# Designing an antibody against a DUF2188 domain

A glycine, flanked by a threonine and a glutamate, sits where an acidic loop of the target runs into a strand. The target is a DUF2188 domain-containing protein from Methylocystaceae, and the binder is an antibody Fv. Every structure here is a computed model, and every gain, loss or tie is a computed estimate rather than a measurement.

Target sequence: MATETIHIFQAWSAGKGNRLRAEAPIRFKSAAEAKGRAERGAEKFAGVVAISQVVDVDTGEVDENATVLFRAGRTPAEFGE

Starting Fv: VH: QVQLQQSGADLVRPGASVKLSCTASGFTGIVYFIHWVKQRPEQGLEWIGRILSPLGETKYAPKFQDKATLTADTSSNTAYLQLSSLTSEDTAVYYCGRRNKYISWGQGTTLTVSS VL: DIVMTQSQKLMSTSVGDRVSITCKASQIIGHRVAWYQQKPGQSPKPLIYLGSQRVTGVPDRFTGSGSGTDFTLTINNVQSDDLADYFCLQNYTSYQTFGAGTKLELK

Co-folded model of the target and the binder:
């Protein structure tokens, strides 16, 4: 099987002015774990997201249509409002 | 559109190490692959390896296993190629490229290894 | 290792001609071939992926064909802007391999 789904928590902190600074993202074994981490982080960061994303680990292809599991606060527009 | 900006040309001595950089501008997504290739005029293009950003998982061509080290800094959207124990055979143009269905390449970095 | 062979190193053509550039894989790789164009002093530009899929913005006079081991990039109605090196890339394995390239020049 070349295709895997990975689950990621990403946070952003407030930077200068209205800019966002990306934190190092964290991978989890399950969607539920990534979602839970984002829920717990929502009050600590300017914005958070948990996503699931399909990759082909053999070819290096990425399905750029990520599944948003949870989102709160200020995030890049690609994750919705 | 995502654009890759590579570090400038470098001239180094044999035996040294060098670290070449590749910075993405624009939103790249959270997960993406960065590939590195070496191009010499008479040798064509050789695949060095790739790194899965932001997780840091790497794969290398066997020829480069002991020559190259790929790393990434997710806070700056920058990938790095470190080359060690440089010789004249390392003189080349090095490209980084972001992969989705195909690879889109940066502008290249010329490395010259000379006494 | 999968070897990608481009048997023609240099091809001479004229504006308006049709040119076919070939690439042969050392094993069956399905349709997992990409084609790139490179002009002197420039980085490679993607043209075709998955054997026959045209990259957005590439003119439709560029077509990719073939499957298995034998692949062809065809350029119809060659323009002077098409003078470049052309090479294939296999992405069937995570360890990727390039053809040596075919230079297209005007007669």
């Amino acid at each position: 099987m070349a295709t895997e789904t990975i689950h990621i928590f990403q946070a952003w902190s407030a930077g200068k002015g209205n800019r966002l600074r990306a934190e190092a993202p964290i991978r989890f074994k399950s969607a539920a774990e990534a979602k839970g981490r984002a829920e717990r982080g929502a009050e600590k960061f300017a914005g958070v997201v948990a996503i699931s994303q399909v990759v082909d680990v053999d070819t290096g292809e990425v399905d750029e249509n990520a599944t948003v599991l949870f989102r709160a606060g200020r995030t890049p527009a690609e994750f919705g409002e | 559109q995502v654009q890759l900006q590579q570090s400038g040309a470098d001239l180094v001595r044999p035996g040294a190490s060098v670290k070449l950089s590749c910075t993405a501008s624009g939103f790249t997504g959270i997960v993406y692959f960065i590939h590195w290739v070496k191009q010499r005029p008479e040798q064509g293009l050789e695949w060095i390896g790739r790194i899965l950003s932001p997780l840091g998982e790497t794969k290398y061509a066997p020829k480069f296993q002991d020559k190259a080290t790929l790393t990434a800094d997710t806070s700056s959207n920058t990938a790095y190629l470190q080359l060690s124990s440089l010789t004249s055979e390392d003189t080349a143009v090095y490209y980084c490229g972001r992969r989705n269905k195909y690879i889109s390449w940066g502008q290249g970095t010329t490395l010259t290894v000379s006494s | 290792d999968i070897v990608m062979t481009q048997s023609q190193k240099l091809m001479s053509t004229s504006v308006g001609d049709r040119v076919s550039i070939t690439c042969k894989a050392s094993q069956i790789i399905g349709h997992r071939v990409a084609w790139y164009q490179q002009k002197p002093g420039q980085s490679p530009k993607p043209l075709i992926y998955l054997g026959s899929q045209r990259v957005t913005g590439v003119p439709d006079r560029f077509t990719g064909s073939g499957s298995g081991t034998d692949f062809t990039l065809t350029i119809n109605n060659v323009q002077s802007d098409d003078l470049a090196d052309y090479f294939c890339l296999q992405n069937y394995t995570s360890y990727q391999t390039f053809g040596a390239g075919t230079k297209l020049e005007l007669k």

The prefixes H: and L: mark the binder's heavy and light chains, and unprefixed residues, such as that glycine, Gly60, belong to the target. Numbering is sequential along each chain and follows no antibody scheme. Each round makes changes to the baseline, the best design so far, and is compared with it.

## Round 1: H:L55I + H:K101R + L:L50I + L:S94K

Predicted binding is unchanged, and the baseline stays. In CDR-H2, H:Leu55 rests against Ile6, Ile8 and Arg27, while isoleucine reaches only Arg27. In CDR-L3, L:Lys94 still touches Asp58 but lacks the serine's backbone hydrogen bond to it. H:101 and L:50 have little contact before or after. New hydrogen bonds from H:His35 and L:Gln96 to the backbone of Gly60 and Thr59 may offset the losses.

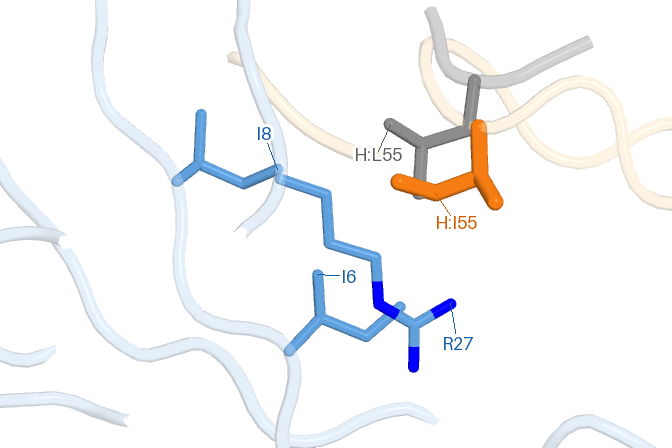
H:L55I beside Ile6, Ile8 and Arg27, with the old side chain in gray, the new one in orange and target residues in blue. Each close-up shows one of several predicted models, with close polar atoms joined by dashes; the text goes by what most predictions agree on, which may be fewer bonds.

## Round 2: H:F33Y

The design is expected to bind about as well as the baseline, so the change is not kept. Either ring at this CDR-H1 position lies against Gly60 and Val62. Glycine has no side chain, which lets a flat ring approach the backbone, and the added hydroxyl makes no evident difference.

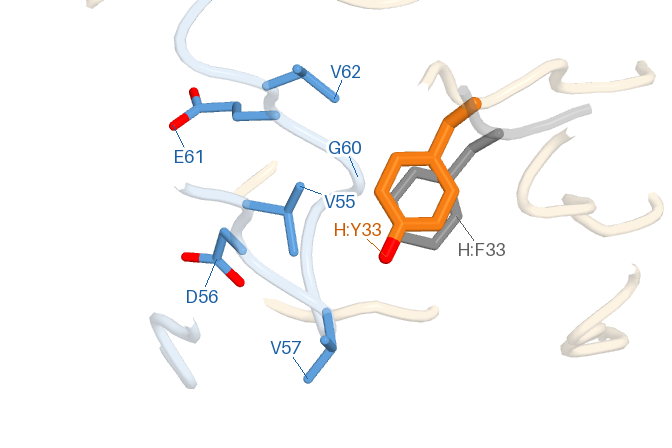
H:F33Y with the target stretch from Val55 to Val57 and from Gly60 to Val62.

## Round 3: H:F33Y + H:P54M + H:R99Q + L:S94A

This combination is a better predicted binder and becomes the baseline. In CDR-H3, H:Gln99 keeps the arginine's hydrogen bond to the Thr59 backbone and adds contact with Gly60. H:Tyr33 now meets Val55 and Gly60, and H:Met54 touches Pro25 as the proline did. L:Ala94 retains the backbone bond to Asp58, and L:Asn91 gains a bond to the Thr59 backbone. A closer fit around this loop may explain the gain, though no single change can take the credit.

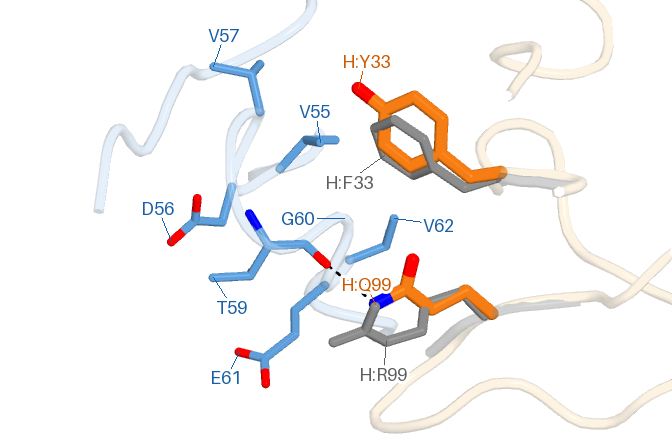
H:F33Y + H:R99Q with Val55 to Val57 and Thr59 to Val62.

## Round 4: H:L55D + H:N100D

Predicted binding is reduced, and both changes are dropped. H:Asp55 trades the leucine's nonpolar contacts with Ile8 and Pro25 for a salt bridge to Arg27, but H:Glu57 loses its own bridge to that arginine. In CDR-H3, where the asparagine only grazes the target, H:Asp100 puts a negative charge near Glu64. Lost packing and charge repulsion are both plausible costs.

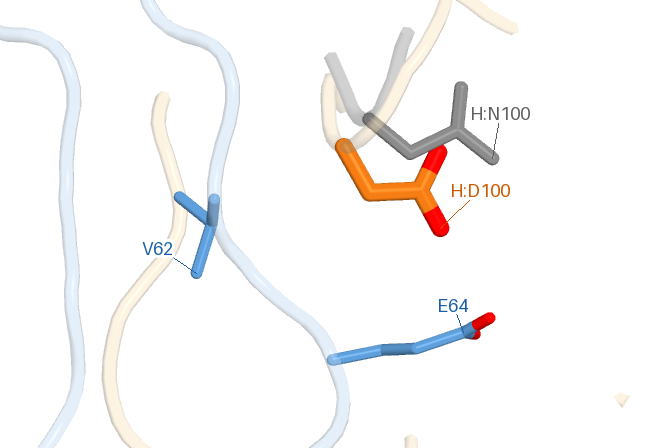
H:N100D near Val62 and Glu64.

## Round 5: H:V31I

By the model, the design is neither more nor less likely to bind, so valine stays. The longer CDR-H1 side chain keeps Ile8 and Gln53 and exchanges Val62 for Ile6. It seems to swap one nonpolar contact for an equivalent one.

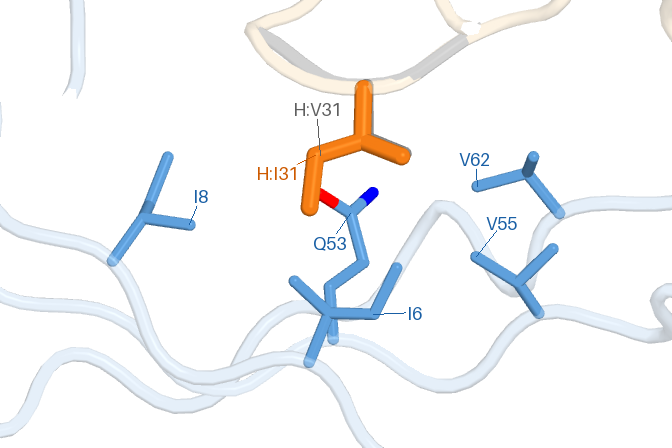
H:V31I among Ile6, Ile8, Gln53, Val55 and Val62.

## Round 6: H:I30G

The glycine variant is expected to be a stronger binder, and it is the new baseline. H:Ile30 fits against Ile8, Gln10, Ile51 and Phe79, whereas glycine hardly reaches the target. Its neighbours, however, gain hydrogen bonds: H:Gly29 pairs backbone to backbone with Glu78, and the H:Val31 backbone bonds to Gln53. Removing the side chain probably lets CDR-H1 settle against the target. A well-packed residue can still stand in the way of a better arrangement.

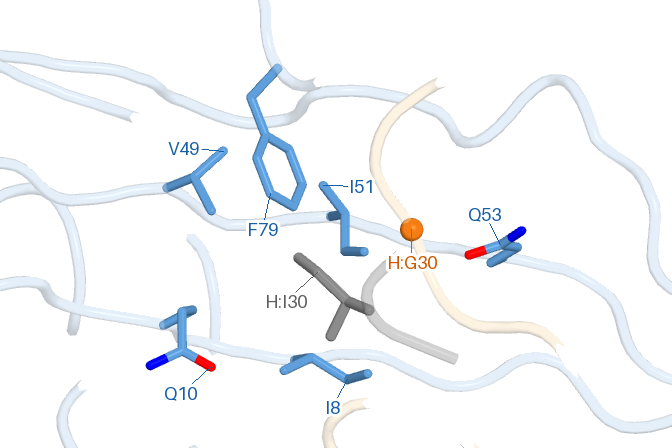
H:I30G with Ile8, Gln10, Val49, Ile51, Gln53 and Phe79.

## Round 7: H:Y33F + H:L55V + L:G30S + L:N91H

The result is a poorer predicted binder, and the baseline holds. H:Val55 retains Arg27 but falls short of Ile6, Ile8 and Pro25. H:Phe33 still covers Gly60 and Val62, L:His91 keeps the bond to Thr59, and L:30 makes no lasting contact. Elsewhere, H:Gly29 and the framework residue H:Asn77 lose their bonds to Glu78, and H:Ser75 loses its bond to Ala22. These heavy-chain losses are the likelier cause.

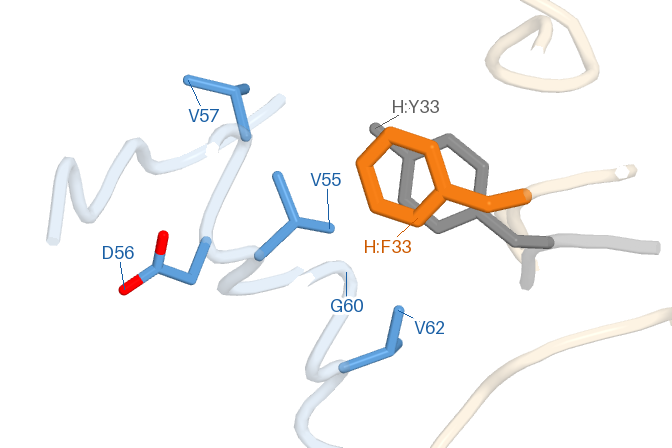
H:Y33F with Val55, Asp56, Val57, Gly60 and Val62.

## Round 8: H:T28R + H:G30T + H:Y33H + H:Q99A

Predicted binding is sharply reduced, and nothing is carried forward. H:Ala99 cannot make the glutamine's hydrogen bond to Thr59. H:His33 bonds to the Gly60 backbone but gives up Val62, while H:Arg28 and H:Thr30 only brush the target. The binder shifts position, and the CDR-H1 backbone bonds to Glu78 and Gln53 disappear. Restoring a side chain at H:30 may contribute, but its effect is not isolated.

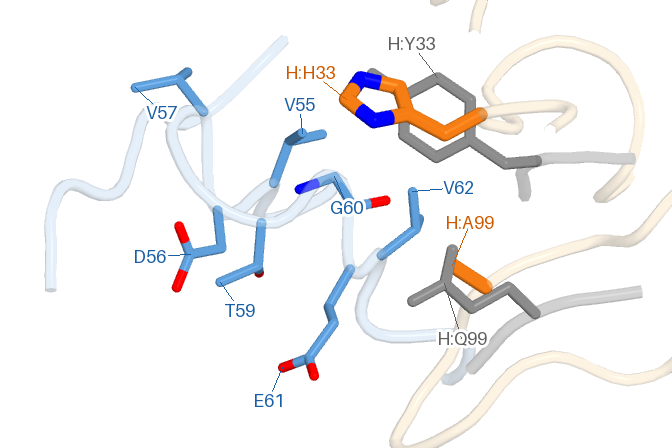
H:Y33H + H:Q99A with Val55 to Val57 and Thr59 to Val62.

## Round 9: H:Y33F + H:L55F

This pair is less likely to bind, by the model, and is set aside. H:Phe33 keeps the tyrosine's contacts. H:Phe55 retains Ile8, Pro25 and Arg27 and trades Ile6 for Ile26. Meanwhile H:Met54 leaves Phe79, and the bond between H:Gly29 and Glu78 is lost. The two rings at H:33 tie in round 2, so the bulk at H:55 is the likelier culprit, although the baseline has since changed.

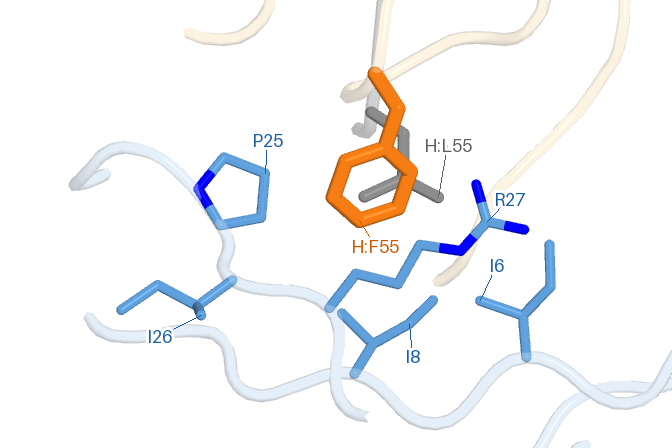
H:L55F with Ile6, Ile8, Pro25, Ile26 and Arg27.

## Round 10: H:N100G + L:R32Y

Predicted binding is improved, and both changes enter the baseline. H:Gly100 keeps the backbone pairing with Val62 but gives up the asparagine's hydrogen bond to Glu64. In CDR-L1, L:Tyr32 keeps the arginine's contact with Thr59 and loses its salt bridge to Glu61. L:Asn91 now also presses against Thr59. The contacts do not readily explain the gain, though exposed polar pairs often contribute little because water competes for them.

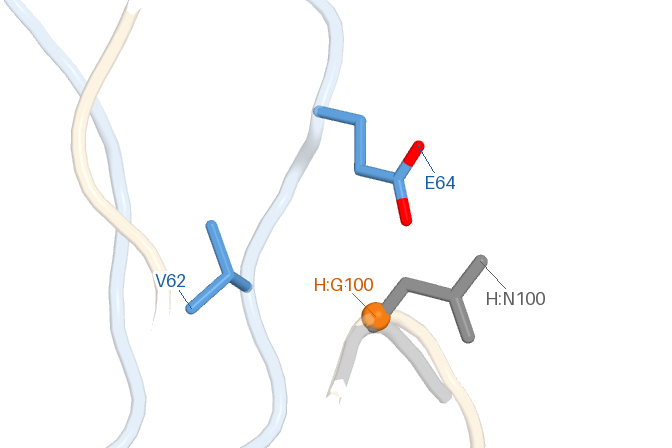
H:N100G near Val62 and Glu64.

## Round 11: H:T28N + L:N91S

The model sees no real change in binding, and the baseline stands. Where threonine scarcely makes contact, H:Asn28 bonds to Asn65 and the Glu64 backbone. The shorter L:Ser91 still touches Thr59 but loses the hydrogen bond to it. Gains and losses may cancel.

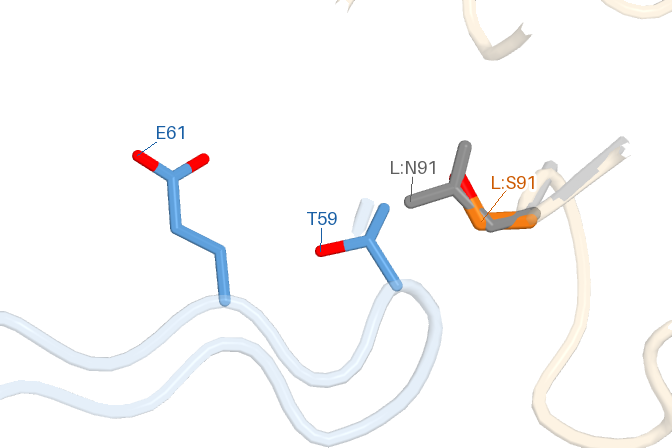
L:N91S beside Thr59 and Glu61.

## Round 12: H:R50E + L:Y32F

A weaker binder is expected, so neither change is kept. L:Phe32 meets Thr59 as tyrosine does, which points toward CDR-H2. There, H:Arg50 donates a hydrogen bond to the Val57 backbone, and glutamate cannot. H:Lys59 takes over that bond, apparently without making up the loss. A negative charge may also be unwelcome beside this acidic loop.

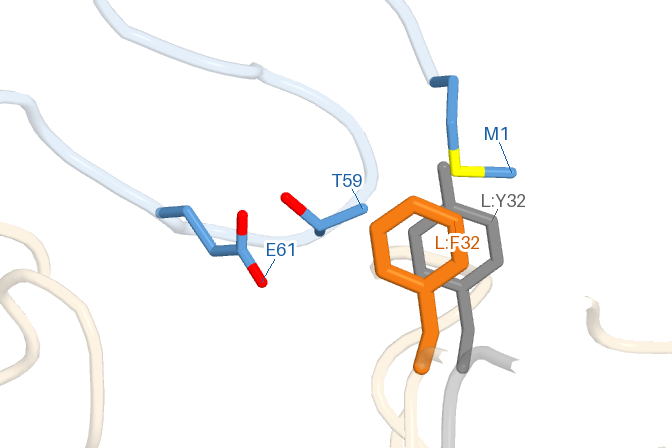
L:Y32F with Met1, Thr59 and Glu61.

## Round 13: H:G29N

This variant is a far poorer predicted binder, and glycine stays. H:Asn29 touches Glu78 and bonds to its backbone, but the glycine's backbone-to-backbone pairing is gone. H:Met54 leaves Phe79, and the framework residues H:Thr74 and H:Ser75 release Ala22. The asparagine's own grip on Glu78 seems to come at the expense of the surrounding fit.

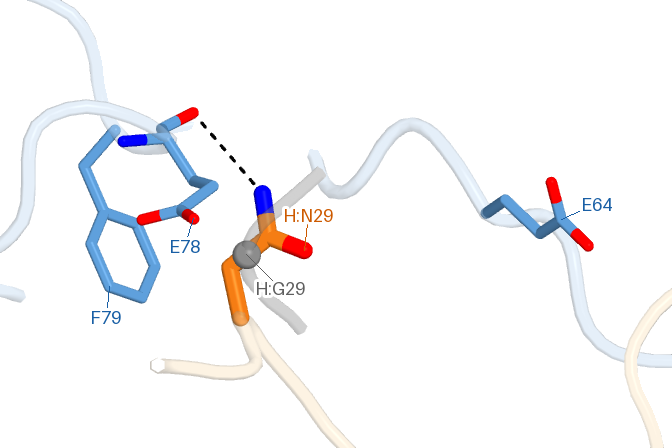
H:G29N with Glu64, Glu78 and Phe79.

## Round 14: H:F27N + H:T28Y + H:M54Q + L:A94H

Predicted binding is reduced, leaving the baseline in place. H:Asn27 touches Pro76 instead of Glu78, and H:Gln54 lies against Pro25 instead of Gln10 and Phe79. H:Tyr28 remains marginal, and L:His94 preserves the backbone bond to Asp58. H:Gly29 still bonds to Glu78, but no longer backbone to backbone. Making H:27 and H:54 polar plausibly loosens the hold on the target's C-terminal end.

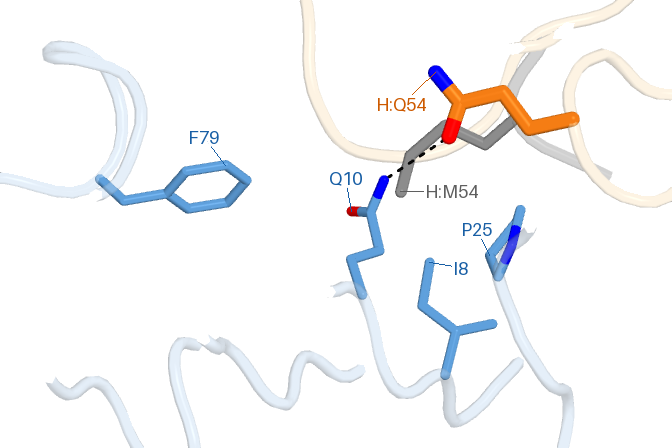
H:M54Q with Ile8, Gln10, Pro25 and Phe79.

## Round 15: H:G29I + L:L50Y

Predicted binding is essentially unchanged, and the baseline is retained. Neither new side chain holds a steady contact, and L:Leu50 is already peripheral. CDR-H1 loses its backbone bonds to Glu78 and Gln53, but H:Thr28 now bonds to Gln10 and H:Val31 reaches Ile8. The loop seems to find a comparable alternative fit, so round 13 does not mean that H:29 accepts only glycine.

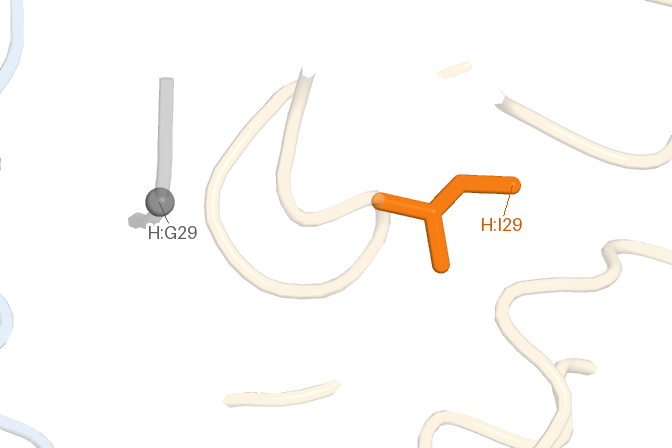
H:G29I with the old binder laid onto the new pose and no target residue close enough to draw.

## Round 16: H:Q99T

Threonine makes the design less likely to bind, by the model, so glutamine stays. Contact with Gly60 survives, but the hydrogen bond to the Thr59 backbone does not. Reach is the likely reason: arginine and glutamine both make this bond, and the shorter alanine and threonine both lack it.

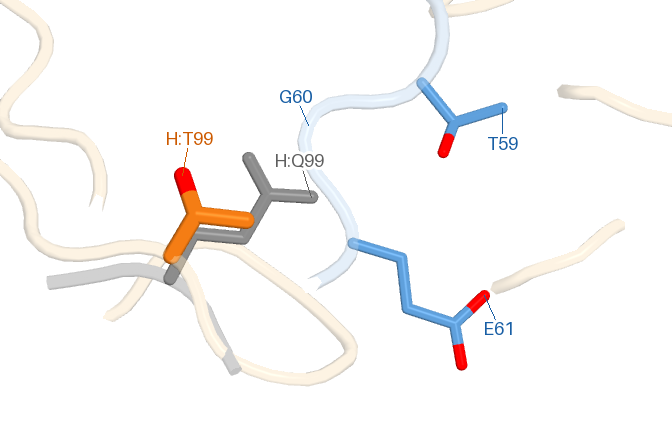
H:Q99T beside Thr59, Gly60 and Glu61.

## The final design

The best design comes from round 10 and carries H:I30G + H:F33Y + H:P54M + H:R99Q + H:N100G + L:R32Y + L:S94A. It is a far better predicted binder than the starting Fv, and its interface is modelled with confidence.

Final Fv: VH: QVQLQQSGADLVRPGASVKLSCTASGFTGGVYYIHWVKQRPEQGLEWIGRILSMLGETKYAPKFQDKATLTADTSSNTAYLQLSSLTSEDTAVYYCGRQGKYISWGQGTTLTVSS VL: DIVMTQSQKLMSTSVGDRVSITCKASQIIGHYVAWYQQKPGQSPKPLIYLGSQRVTGVPDRFTGSGSGTDFTLTINNVQSDDLADYFCLQNYTAYQTFGAGTKLELK

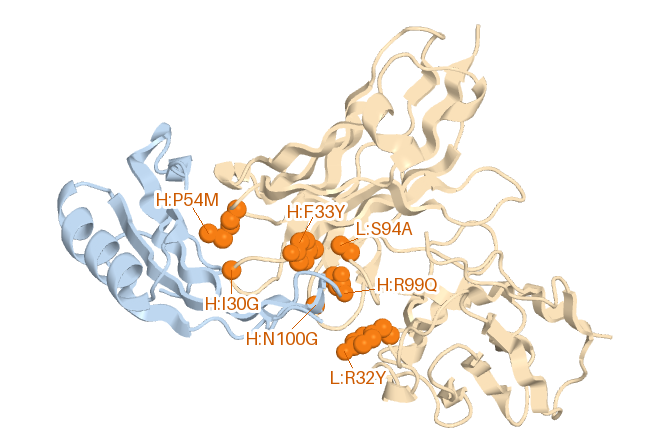
The final complex, with the target in pale blue, the binder in pale orange and side chains that differ from the start as orange spheres.

## What the target wants

The predictions favor a binder that grips the target's backbone from Val57 to Val62. That calls for a long hydrogen-bond donor at H:99, arginine at H:50, a donor such as asparagine at L:91, and backbone pairing from L:94 and H:100. An aromatic ring at H:33 covers Gly60 and Val62, and tyrosine at L:32 rests on Thr59.

At the other side of the site, they favor glycine at H:30, which appears to let the CDR-H1 backbone reach Glu78 and Gln53, with glycine at H:29 and valine or isoleucine at H:31. Nonpolar side chains suit H:27 against Glu78, H:54 against Gln10 and Phe79, and H:55, where leucine meets Ile8 and Pro25. Salt bridges from H:Glu57 to Arg27 and from H:Arg98 to Glu64, and framework contacts with Ala22 and Glu78, complete the interface.

The clearest things to avoid are asparagine at H:29 and a short side chain at H:99. Combined changes also argue, less firmly, against acidic residues at H:50 and H:100, and against aspartate, valine or phenylalanine at H:55. Throughout, the predictions tend to favor changes that preserve the surrounding backbone hydrogen bonds over those that merely add a contact of their own.